Reshaping an antibody Fv against an HMA domain-containing protein

The target, an HMA domain-containing protein from the Terrabacteria group: MTRTYIVEGMKNERAVRRIERALFRIDDISYEINFEQSTVIVFFSKMVDDDKVISAISRAGYRAMRL

The starting antibody Fv: VH: QVQLVQSGAEVKKPGSSVKVSCKASGGTLSNRIVSWVRQAPGQGLEWMGRIAPRAGLANYAQKFQGRVTITADESTSTAYMELSSLRSEDTAVYYCASVDLSNPKLRNALDIWGQGTMVTVSS VL: DIQMTQSPSSLSASVGDRVTITCRASQGISSFLAWYQQKPGKAPKLLIYDASKLQTGVPSRFSGSGSGTDFTFTISSLQPEDIATYYCQQTKNNRLTFGGGTKVEIK

Structure prediction before any mutation:
Amino acid sequence: MTRTYIVEGMKNERAVRRIERALFRIDDISYEINFEQSTVIVFFSKMVDDDKVISAISRAGYRAMRL
Amino acid sequence: QVQLVQSGAEVKKPGSSVKVSCKASGGTLSNRIVSWVRQAPGQGLEWMGRIAPRAGLANYAQKFQGRVTITADESTSTAYMELSSLRSEDTAVYYCASVDLSNPKLRNALDIWGQGTMVTVSS
Amino acid sequence: DIQMTQSPSSLSASVGDRVTITCRASQGISSFLAWYQQKPGKAPKLLIYDASKLQTGVPSRFSGSGSGTDFTFTISSLQPEDIATYYCQQTKNNRLTFGGGTKVEIK
Repeated sequence: MTRTYIVEGMKNERAVRRIERALFRIDDISYEINFEQSTVIVFFSKMVDDDKVISAISRAGYRAMRL
Repeated sequence: QVQLVQSGAEVKKPGSSVKVSCKASGGTLSNRIVSWVRQAPGQGLEWMGRIAPRAGLANYAQKFQGRVTITADESTSTAYMELSSLRSEDTAVYYCASVDLSNPKLRNALDIWGQGTMVTVSS
Repeated sequence: DIQMTQSPSSLSASVGDRVTITCRASQGISSFLAWYQQKPGKAPKLLIYDASKLQTGVPSRFSGSGSGTDFTFTISSLQPEDIATYYCQQTKNNRLTFGGGTKVEIK
């Protein structure tokens, strides 16, 4: 189960590192960060949990919206 | 096309530390998660921990927590594993292995492996 | 941590035989399981991920199946070059664990 998010404010490598640190701590997902497209692709283990991903990115200081 | 090339074999005394390197060739580690897995002679595979080199964050197997430190230098595309307070039962081949984040369906499956580094702990 | 129990620990079979190896997880892992081949003196090689998906370049005689806690790895027709030790690994969470391995030999 795959979901793509647009991440506002992902404008430099520092933002990418901060977003990856937030996603790395989520145990039941895998992810891909695409800086040029300002997107994060998440593969969920069971059900899509948009709130878990969006909340993690928000705590890192960035706003994510589901595509 | 990415290859993981590890540092050479080491012979260590009990109580000392070893640091093994794992360098990406033909690519970078920025979009990968690197794990360290060891194999004692005649034994199975044992995961030690992993690092996201871009994030600079690692997590460890409980057995090795406190004795292992995994680091990475994104600019040189090199990951490191340091194991301290060595004992004879730490004699093993140490592998680095990684997963390509551009294929999230791999999840935590390790799609490329280094050649292994033999570490021998003897007095 | 999720324990992975693999059986048998070793087996001998003839060229052309169907070989089956099983792997059981201590809790549900959905389809998040990988299989590796390790030839003597070499690093492991990923054969199968997501329980049943063949990695690029892996011969079609290798297959995997299962979900939840019970998984099966099959070599449909054993070849001489398939002499190796095979490992399962759960890929569900970020604390990777391997089965104990199955050594496959030719009679």

The site spanned a target helix, the loop after it and the neighbouring strands. On the helix, target F24 was surrounded by heavy-chain I33, R50, A52 and L57, while heavy-chain R54 formed a salt bridge with target E20. CDR-H3 lay against the strands around target S30, Y31 and F43, and the light chain reached target I26 to D28, F43 and S45. Residues are numbered sequentially along each chain.

All structures and effects on binding described here came from computation rather than experiment. Each mutant was made from, and compared with, the best design so far, called the incumbent.

1. Heavy-chain N59D and K105R together improved the modelled interface. N59 had only grazed target F24, whereas D59 packed against it and formed a salt bridge with target R25. R105 rested on target F43 as the lysine had, and heavy-chain R50 gained a hydrogen bond to the F24 backbone. The new charge pair was a plausible source of the gain, but neither change was tested alone. Both were carried forward.

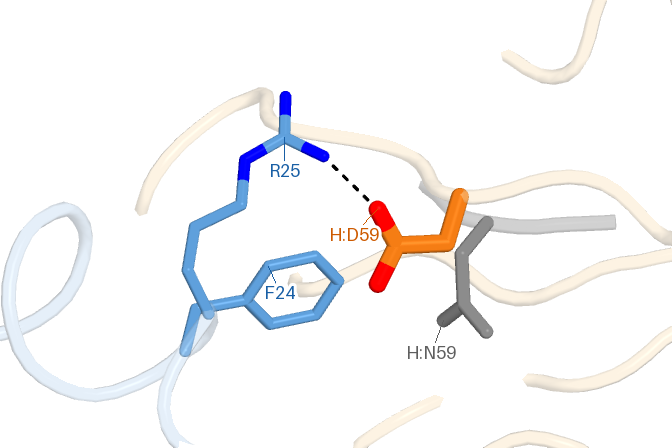
Heavy-chain N59D beside target F24 and R25, with the old side chain in gray, the new one in orange and target residues in blue. Only one of the repeated predictions is pictured each time, with dashes for its possible hydrogen bonds; the text follows the consensus of the predictions, so the two can differ.

2. The heavy-chain R54Y mutant was expected to be a much weaker binder. R54 had packed on target V16 and E20 and paired with the E20 carboxylate. The antibody now adopted a different pose, with Y54 against target R18, G61 and Y62 and hydrogen-bonded to the backbone of target A60. The salt bridge, which a neutral tyrosine could not make, had probably helped fix the original orientation. The incumbent stayed.

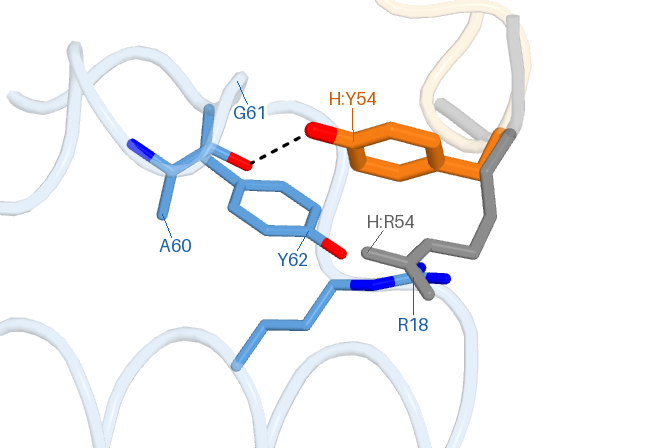
Heavy-chain R54Y with target R18, A60, G61 and Y62, the old binder laid onto the new pose.

3. With heavy-chain R50F, the modelled interface deteriorated sharply. R50 had both packed on target F24 and donated a hydrogen bond to its backbone. A phenyl ring might seem a natural partner for F24, but it offered no donor, and the mutant could not be placed on the target with confidence. Any structural explanation was therefore tentative, and R50 was retained.

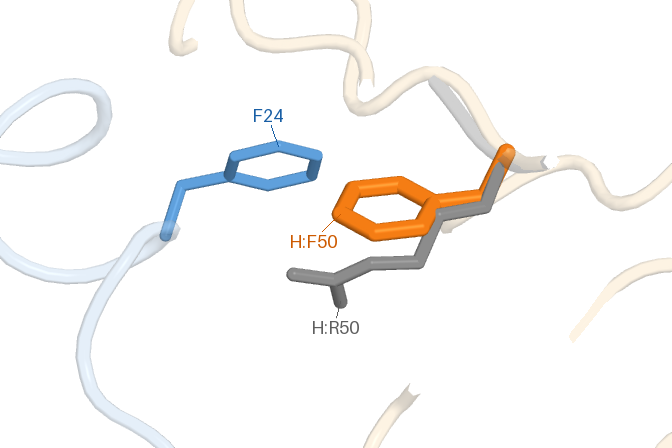
Heavy-chain R50F and target F24, the mutant laid onto the earlier design's pose.

4. Heavy-chain G56W gave what was expected to be a stronger binder. Glycine, having no side chain, had made only marginal contact with target R21. W56 packed on target R17, and its backbone hydrogen-bonded to R21. A broad indole ring suits the long chain and flat, charged tip of an arginine, so the gain likely came from covering more of the helix. This mutant became the incumbent.

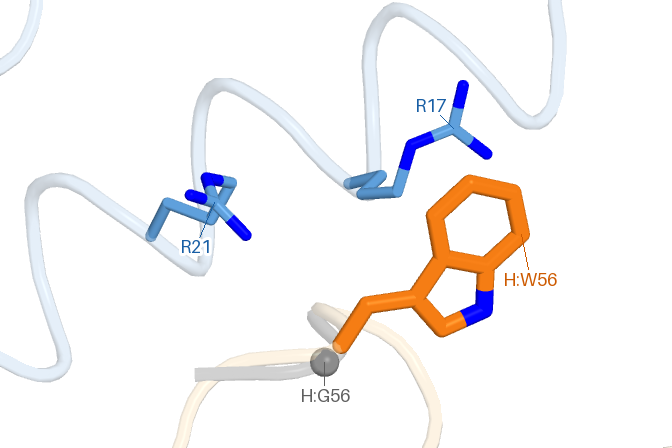
Heavy-chain G56W with target R17 and R21.

5. The modelled interface deteriorated with heavy-chain P104T. Threonine preserved the backbone hydrogen bond to target S30, but packed on target S30 and Y31 where proline had packed on target F43. Light-chain K92 also lost its packing on target D28. Proline's rigid, nonpolar ring may have both shaped CDR-H3 and suited the aromatic F43 better, and it was kept.

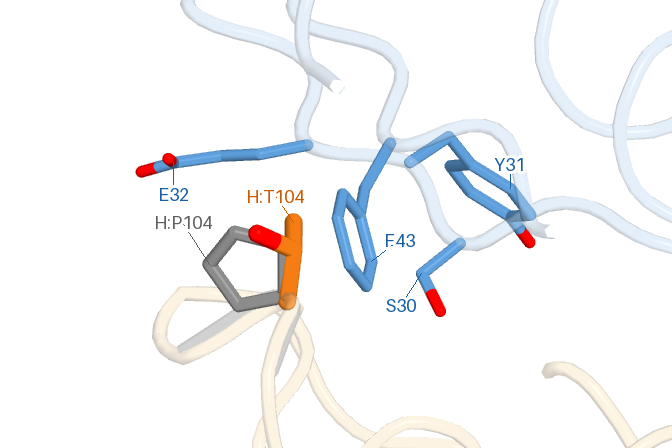
Heavy-chain P104T with target S30, Y31, E32 and F43.

6. Heavy-chain L57A improved the modelled interface. Leucine had lain against target R21, F24 and R25, while alanine touched only F24. Farther away, heavy-chain R107 gained packing on target S30. The local contacts did not explain the gain, although a smaller side chain may have let the antibody settle more comfortably. A57 joined the incumbent.

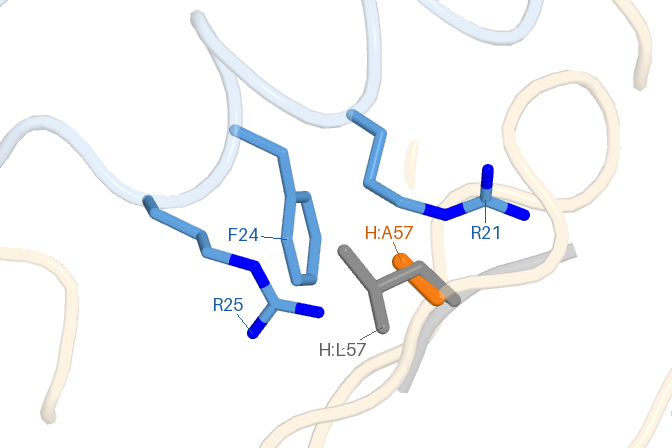
Heavy-chain L57A with target R21, F24 and R25.

7. A weaker binder was expected from heavy-chain L101K. Lysine still packed on target Y31 and added a salt bridge with target E20. Heavy-chain D59 regained its bridge to target R25, which the incumbent had lost, and heavy-chain R107 picked up packing on target D28 and S45. However, both R107 and heavy-chain P104 lost their hydrogen bonds to target S30. The longer side chain seemed to shift CDR-H3 at a cost that the new charge pairs did not repay, so leucine stayed.

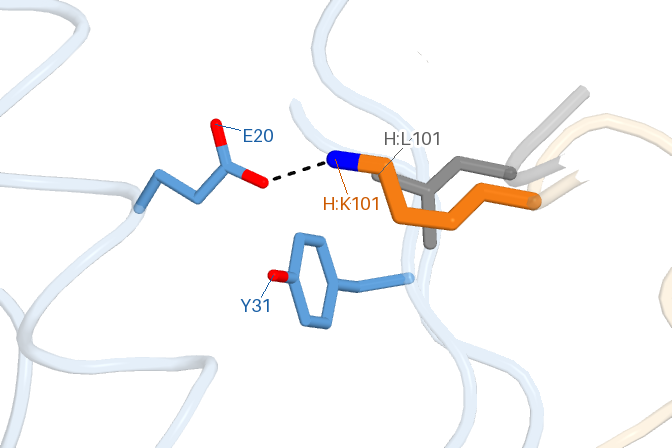
Heavy-chain L101K with target E20 and Y31.

8. Combining heavy-chain I33V with light-chain F32Y made the modelled interface deteriorate severely. Valine, one carbon shorter, only brushed target F24, on which isoleucine had packed. Light-chain Y32 left target F43, stayed against target S45 and hydrogen-bonded to the backbones of target F44 and S45. Heavy-chain R107 gained packing on S45 but lost its hydrogen bonds to that residue and to target S30. Packing on two aromatic rings had been lost at once, so this mutant could not apportion the blame. Neither change was kept.

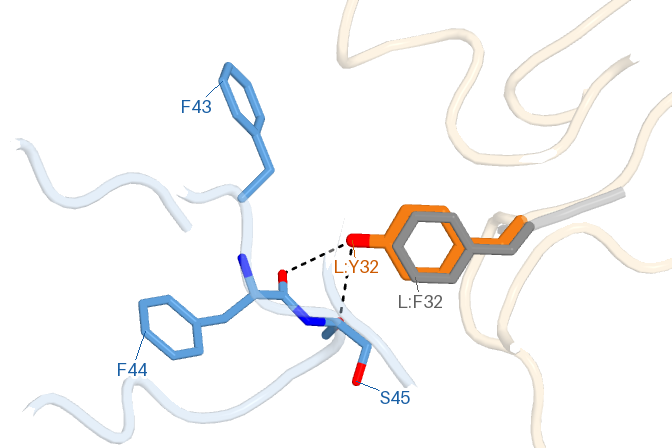
Light-chain F32Y with target F43, F44 and S45.

9. Heavy-chain I51V left the modelled interface essentially unchanged. Isoleucine and valine alike lay at the very edge of contact with target F24, so removing one carbon presumably took away little that the target used. With nothing gained, the incumbent kept I51.

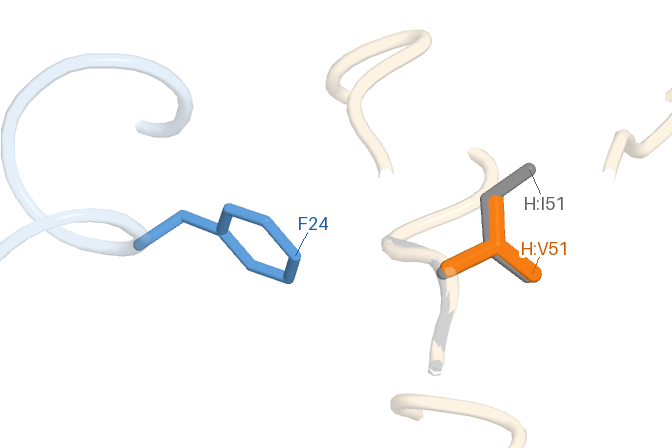
Heavy-chain I51V near target F24.

10. The mutant carrying heavy-chain L101Y and R107H was expected to be a far weaker binder. Y101 packed on target Y31 as leucine had. R107 had hydrogen-bonded to target S30 and S45 and to the backbones of target D28 and F43; histidine packed on target D28 and I29 but kept only the S30 bond. Heavy-chain P104 lost its own bond to S30, and light-chain K92 its packing on D28, although the bridge from heavy-chain D59 to target R25 returned. Histidine's short reach was a likely factor, but the tyrosine could also have contributed. Both changes were discarded.

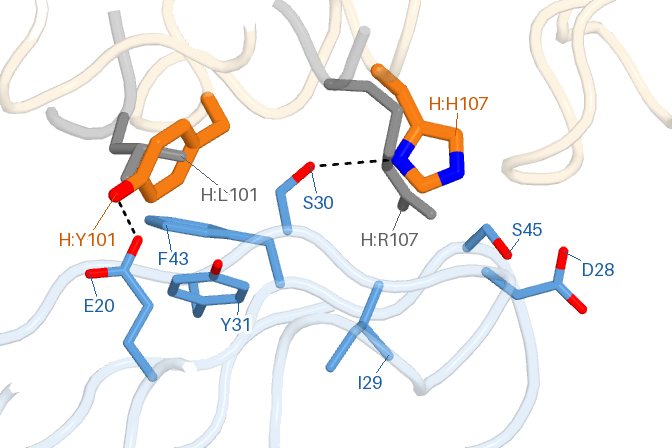
Heavy-chain R107H and L101Y with target E20, D28, I29, S30, Y31, F43 and S45.

11. On its own, heavy-chain R107S caused a large deterioration in the modelled interface. Serine made only glancing contact with target S30 and F43, and none of the arginine's hydrogen bonds or packing survived. Polarity alone was apparently insufficient: linking the target's loop and strands seemed to require arginine's length and its several donors. The incumbent stood.

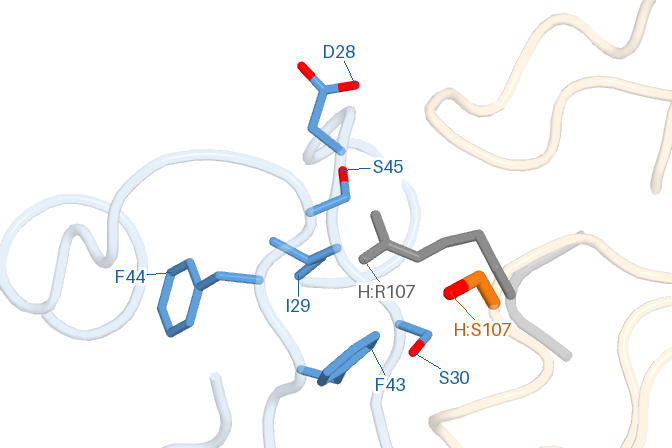
Heavy-chain R107S with target D28, I29, S30, F43, F44 and S45.

12. Heavy-chain L101F was expected to yield a much weaker binder. F101 packed on target S30 and Y31, and its backbone hydrogen-bonded to both. Heavy-chain S102 gained packing on target E32, and heavy-chain D59 again paired with target R25. Yet heavy-chain P104 and R107 both lost their bonds to S30. All three replacements for L101 had now been accompanied by loss of the P104 bond, suggesting that longer or bulkier residues displaced the loop. Leucine was retained.

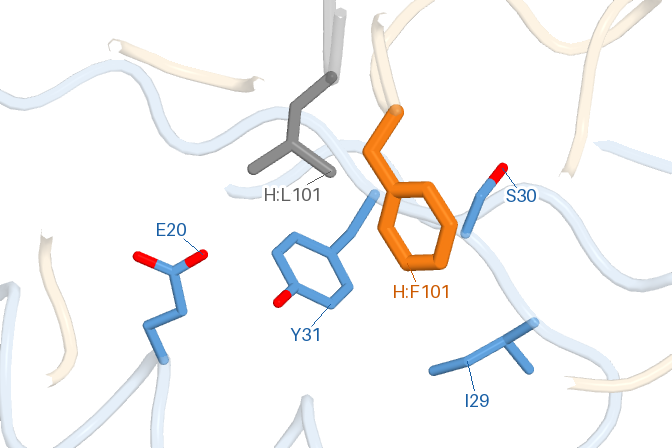
Heavy-chain L101F with target E20, I29, S30 and Y31.

13. The modelled interface deteriorated greatly with heavy-chain R107G. Glycine scarcely reached target S30 and replaced none of the arginine's hydrogen bonds. Light-chain K92 also lost both its packing and its salt bridge with target D28, hinting that R107 helped support neighbouring contacts as well as making its own. The change was dropped.

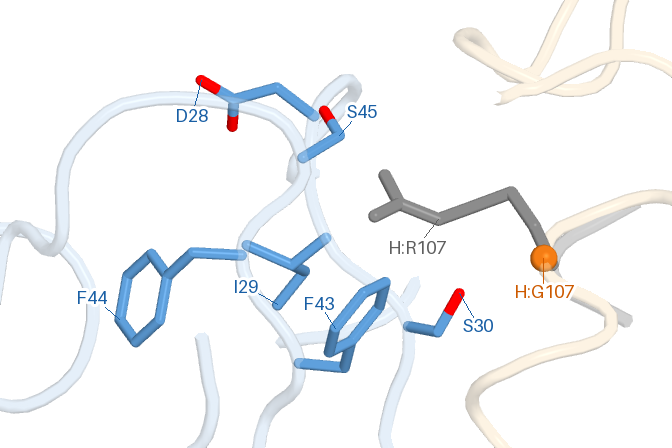
Heavy-chain R107G with target D28, I29, S30, F43, F44 and S45.

14. Heavy-chain D100N made no appreciable difference to predicted binding. Neither aspartate nor asparagine was in consistent contact with the target, which probably explained why the charge could be removed without effect. The incumbent remained as it was.

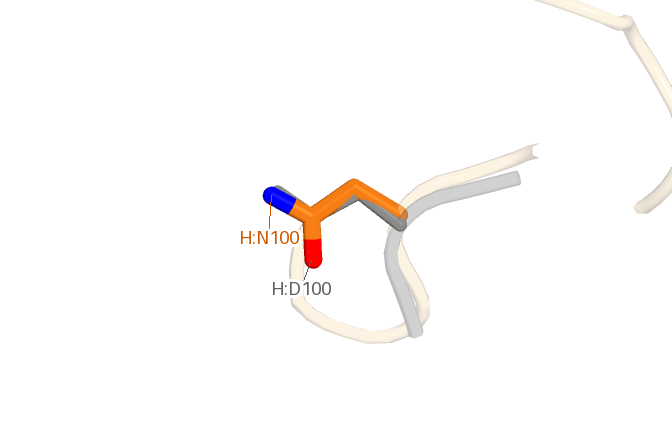
Heavy-chain D100N, with no target residue close enough to be drawn.

15. Heavy-chain R50F, now made in the incumbent carrying W56 and A57, was again expected to be a far weaker binder. In place of the arginine's packing and hydrogen bond at target F24, there was once more no reliable pose to inspect. The same result in two backgrounds suggested that an aromatic ring could not stand in for this arginine, and R50 stayed.

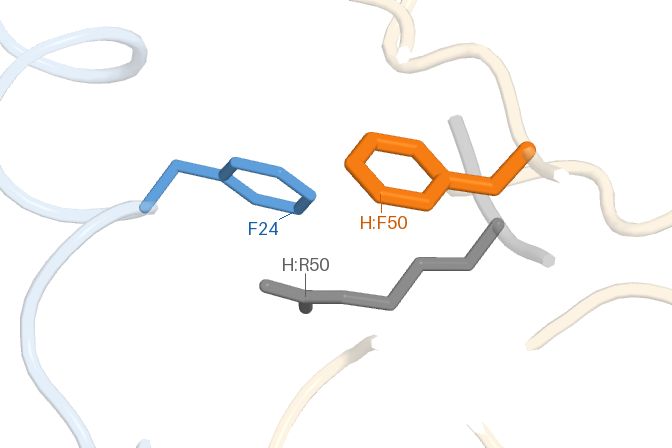
Heavy-chain R50F with target F24.

16. Light-chain N94R brought a steep deterioration in the modelled interface. Asparagine had fitted against the target loop, bonding to the I26 backbone and to D27 through both its side chain and its own backbone. Arginine formed a salt bridge with D27 and a hydrogen bond to the backbone of target R25, but also brought its positive charge close to that of R25. Heavy-chain P104 and R107 lost their bonds to target S30. Repulsion and the loss of a compact polar fit probably outweighed the new bridge, and N94 was kept.

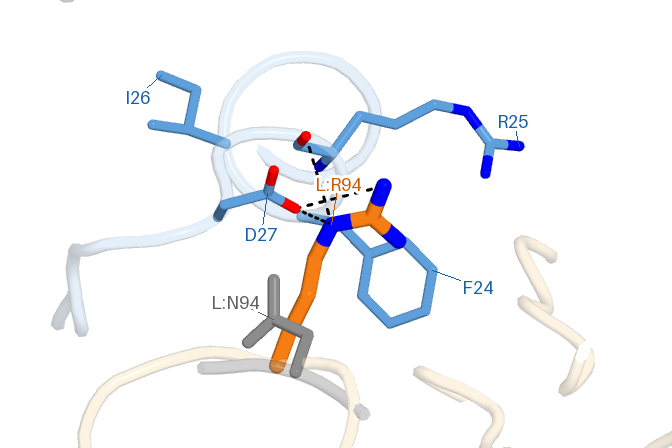
Light-chain N94R with target F24, R25, I26 and D27.

17. Heavy-chain D59R together with R105F was expected to make a much weaker binder. R59 still packed on target F24 and formed a salt bridge with target D27, as did light-chain R95. Heavy-chain R105 had only skimmed target F43, and F105 made no lasting contact. Meanwhile, heavy-chain R50 lost its bond to the F24 backbone, and heavy-chain P104 and R107 lost theirs to target S30. Those losses may have outweighed the new bridges, though neither change could be singled out. Both were set aside.

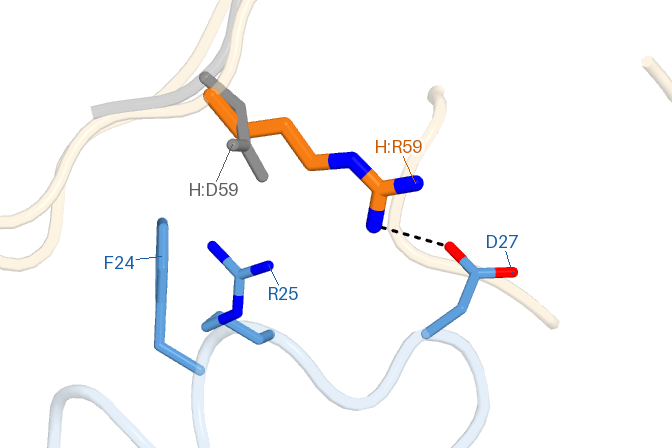
Heavy-chain D59R with target F24, R25 and D27.

18. With light-chain F32Y alone, the modelled interface deteriorated. The tyrosine hydrogen-bonded to the backbone of target S45 and still packed on that residue, but gave up the packing on target F43. Heavy-chain P104 and R107 again lost their bonds to target S30, suggesting that accommodating the hydroxyl disturbed CDR-H3. The loss was smaller than in mutant 8, implying that heavy-chain I33V had added a cost of its own there. The incumbent was unchanged.

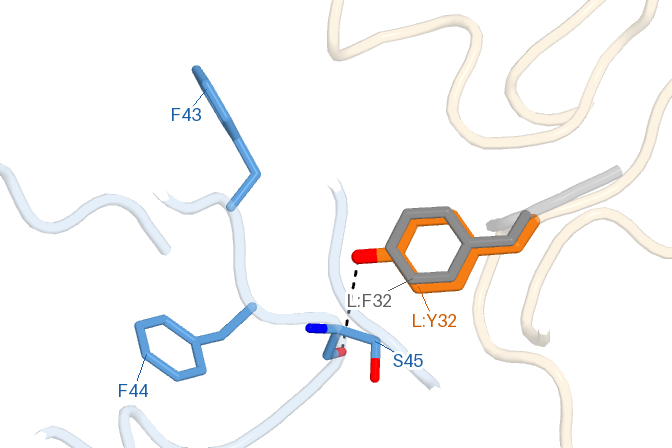
Light-chain F32Y with target F43, F44 and S45.

The best design overall was mutant 6, which carried heavy-chain N59D, K105R, G56W and L57A. Its interface was modelled with confidence, and it was expected to be a much stronger binder than the starting Fv.

Its sequence: VH: QVQLVQSGAEVKKPGSSVKVSCKASGGTLSNRIVSWVRQAPGQGLEWMGRIAPRAWAADYAQKFQGRVTITADESTSTAYMELSSLRSEDTAVYYCASVDLSNPRLRNALDIWGQGTMVTVSS VL: DIQMTQSPSSLSASVGDRVTITCRASQGISSFLAWYQQKPGKAPKLLIYDASKLQTGVPSRFSGSGSGTDFTFTISSLQPEDIATYYCQQTKNNRLTFGGGTKVEIK

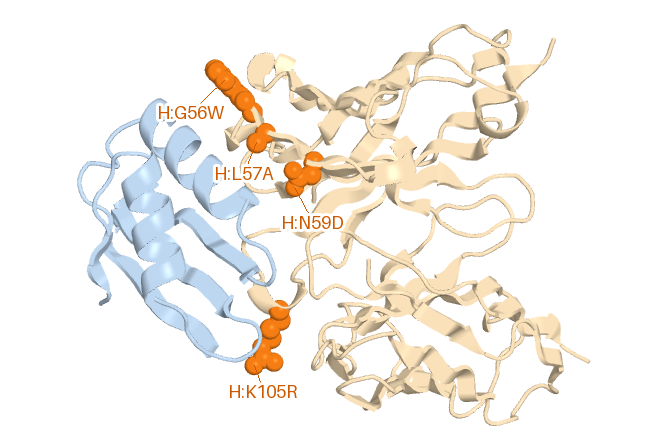
The whole final complex, with the target in pale blue, the binder in pale orange and the side chains that differ from the start as orange spheres.

On the target's helix, the predictions favored enclosing F24 with heavy-chain I33 and R50, the arginine also bonding to its backbone. They favored a positive partner for target E20 in heavy-chain R54, a broad ring against target R17 in heavy-chain W56, and a small residue at heavy-chain position 57. Heavy-chain D59 and R105 were supported only as a pair, and the D59 bridge to target R25 was absent from the final model.

Along the target's loop and strands, the predictions favored the long, multi-donor side chain of heavy-chain R107, with heavy-chain L101 against target Y31 and with heavy-chain P104 and light-chain F32 against target F43. Compact, polar light-chain N94 suited target I26 and D27, beside the bridge from light-chain K92 to target D28. The changes to avoid were shortening R107, enlarging L101, replacing R50 or R54 with an aromatic ring, and crowding target R25 with positive charge. Above all, the predictions favored preserving the CDR-H3 hydrogen bonds to target S30, since new salt bridges and hydrogen bonds elsewhere repeatedly failed to make up for their loss.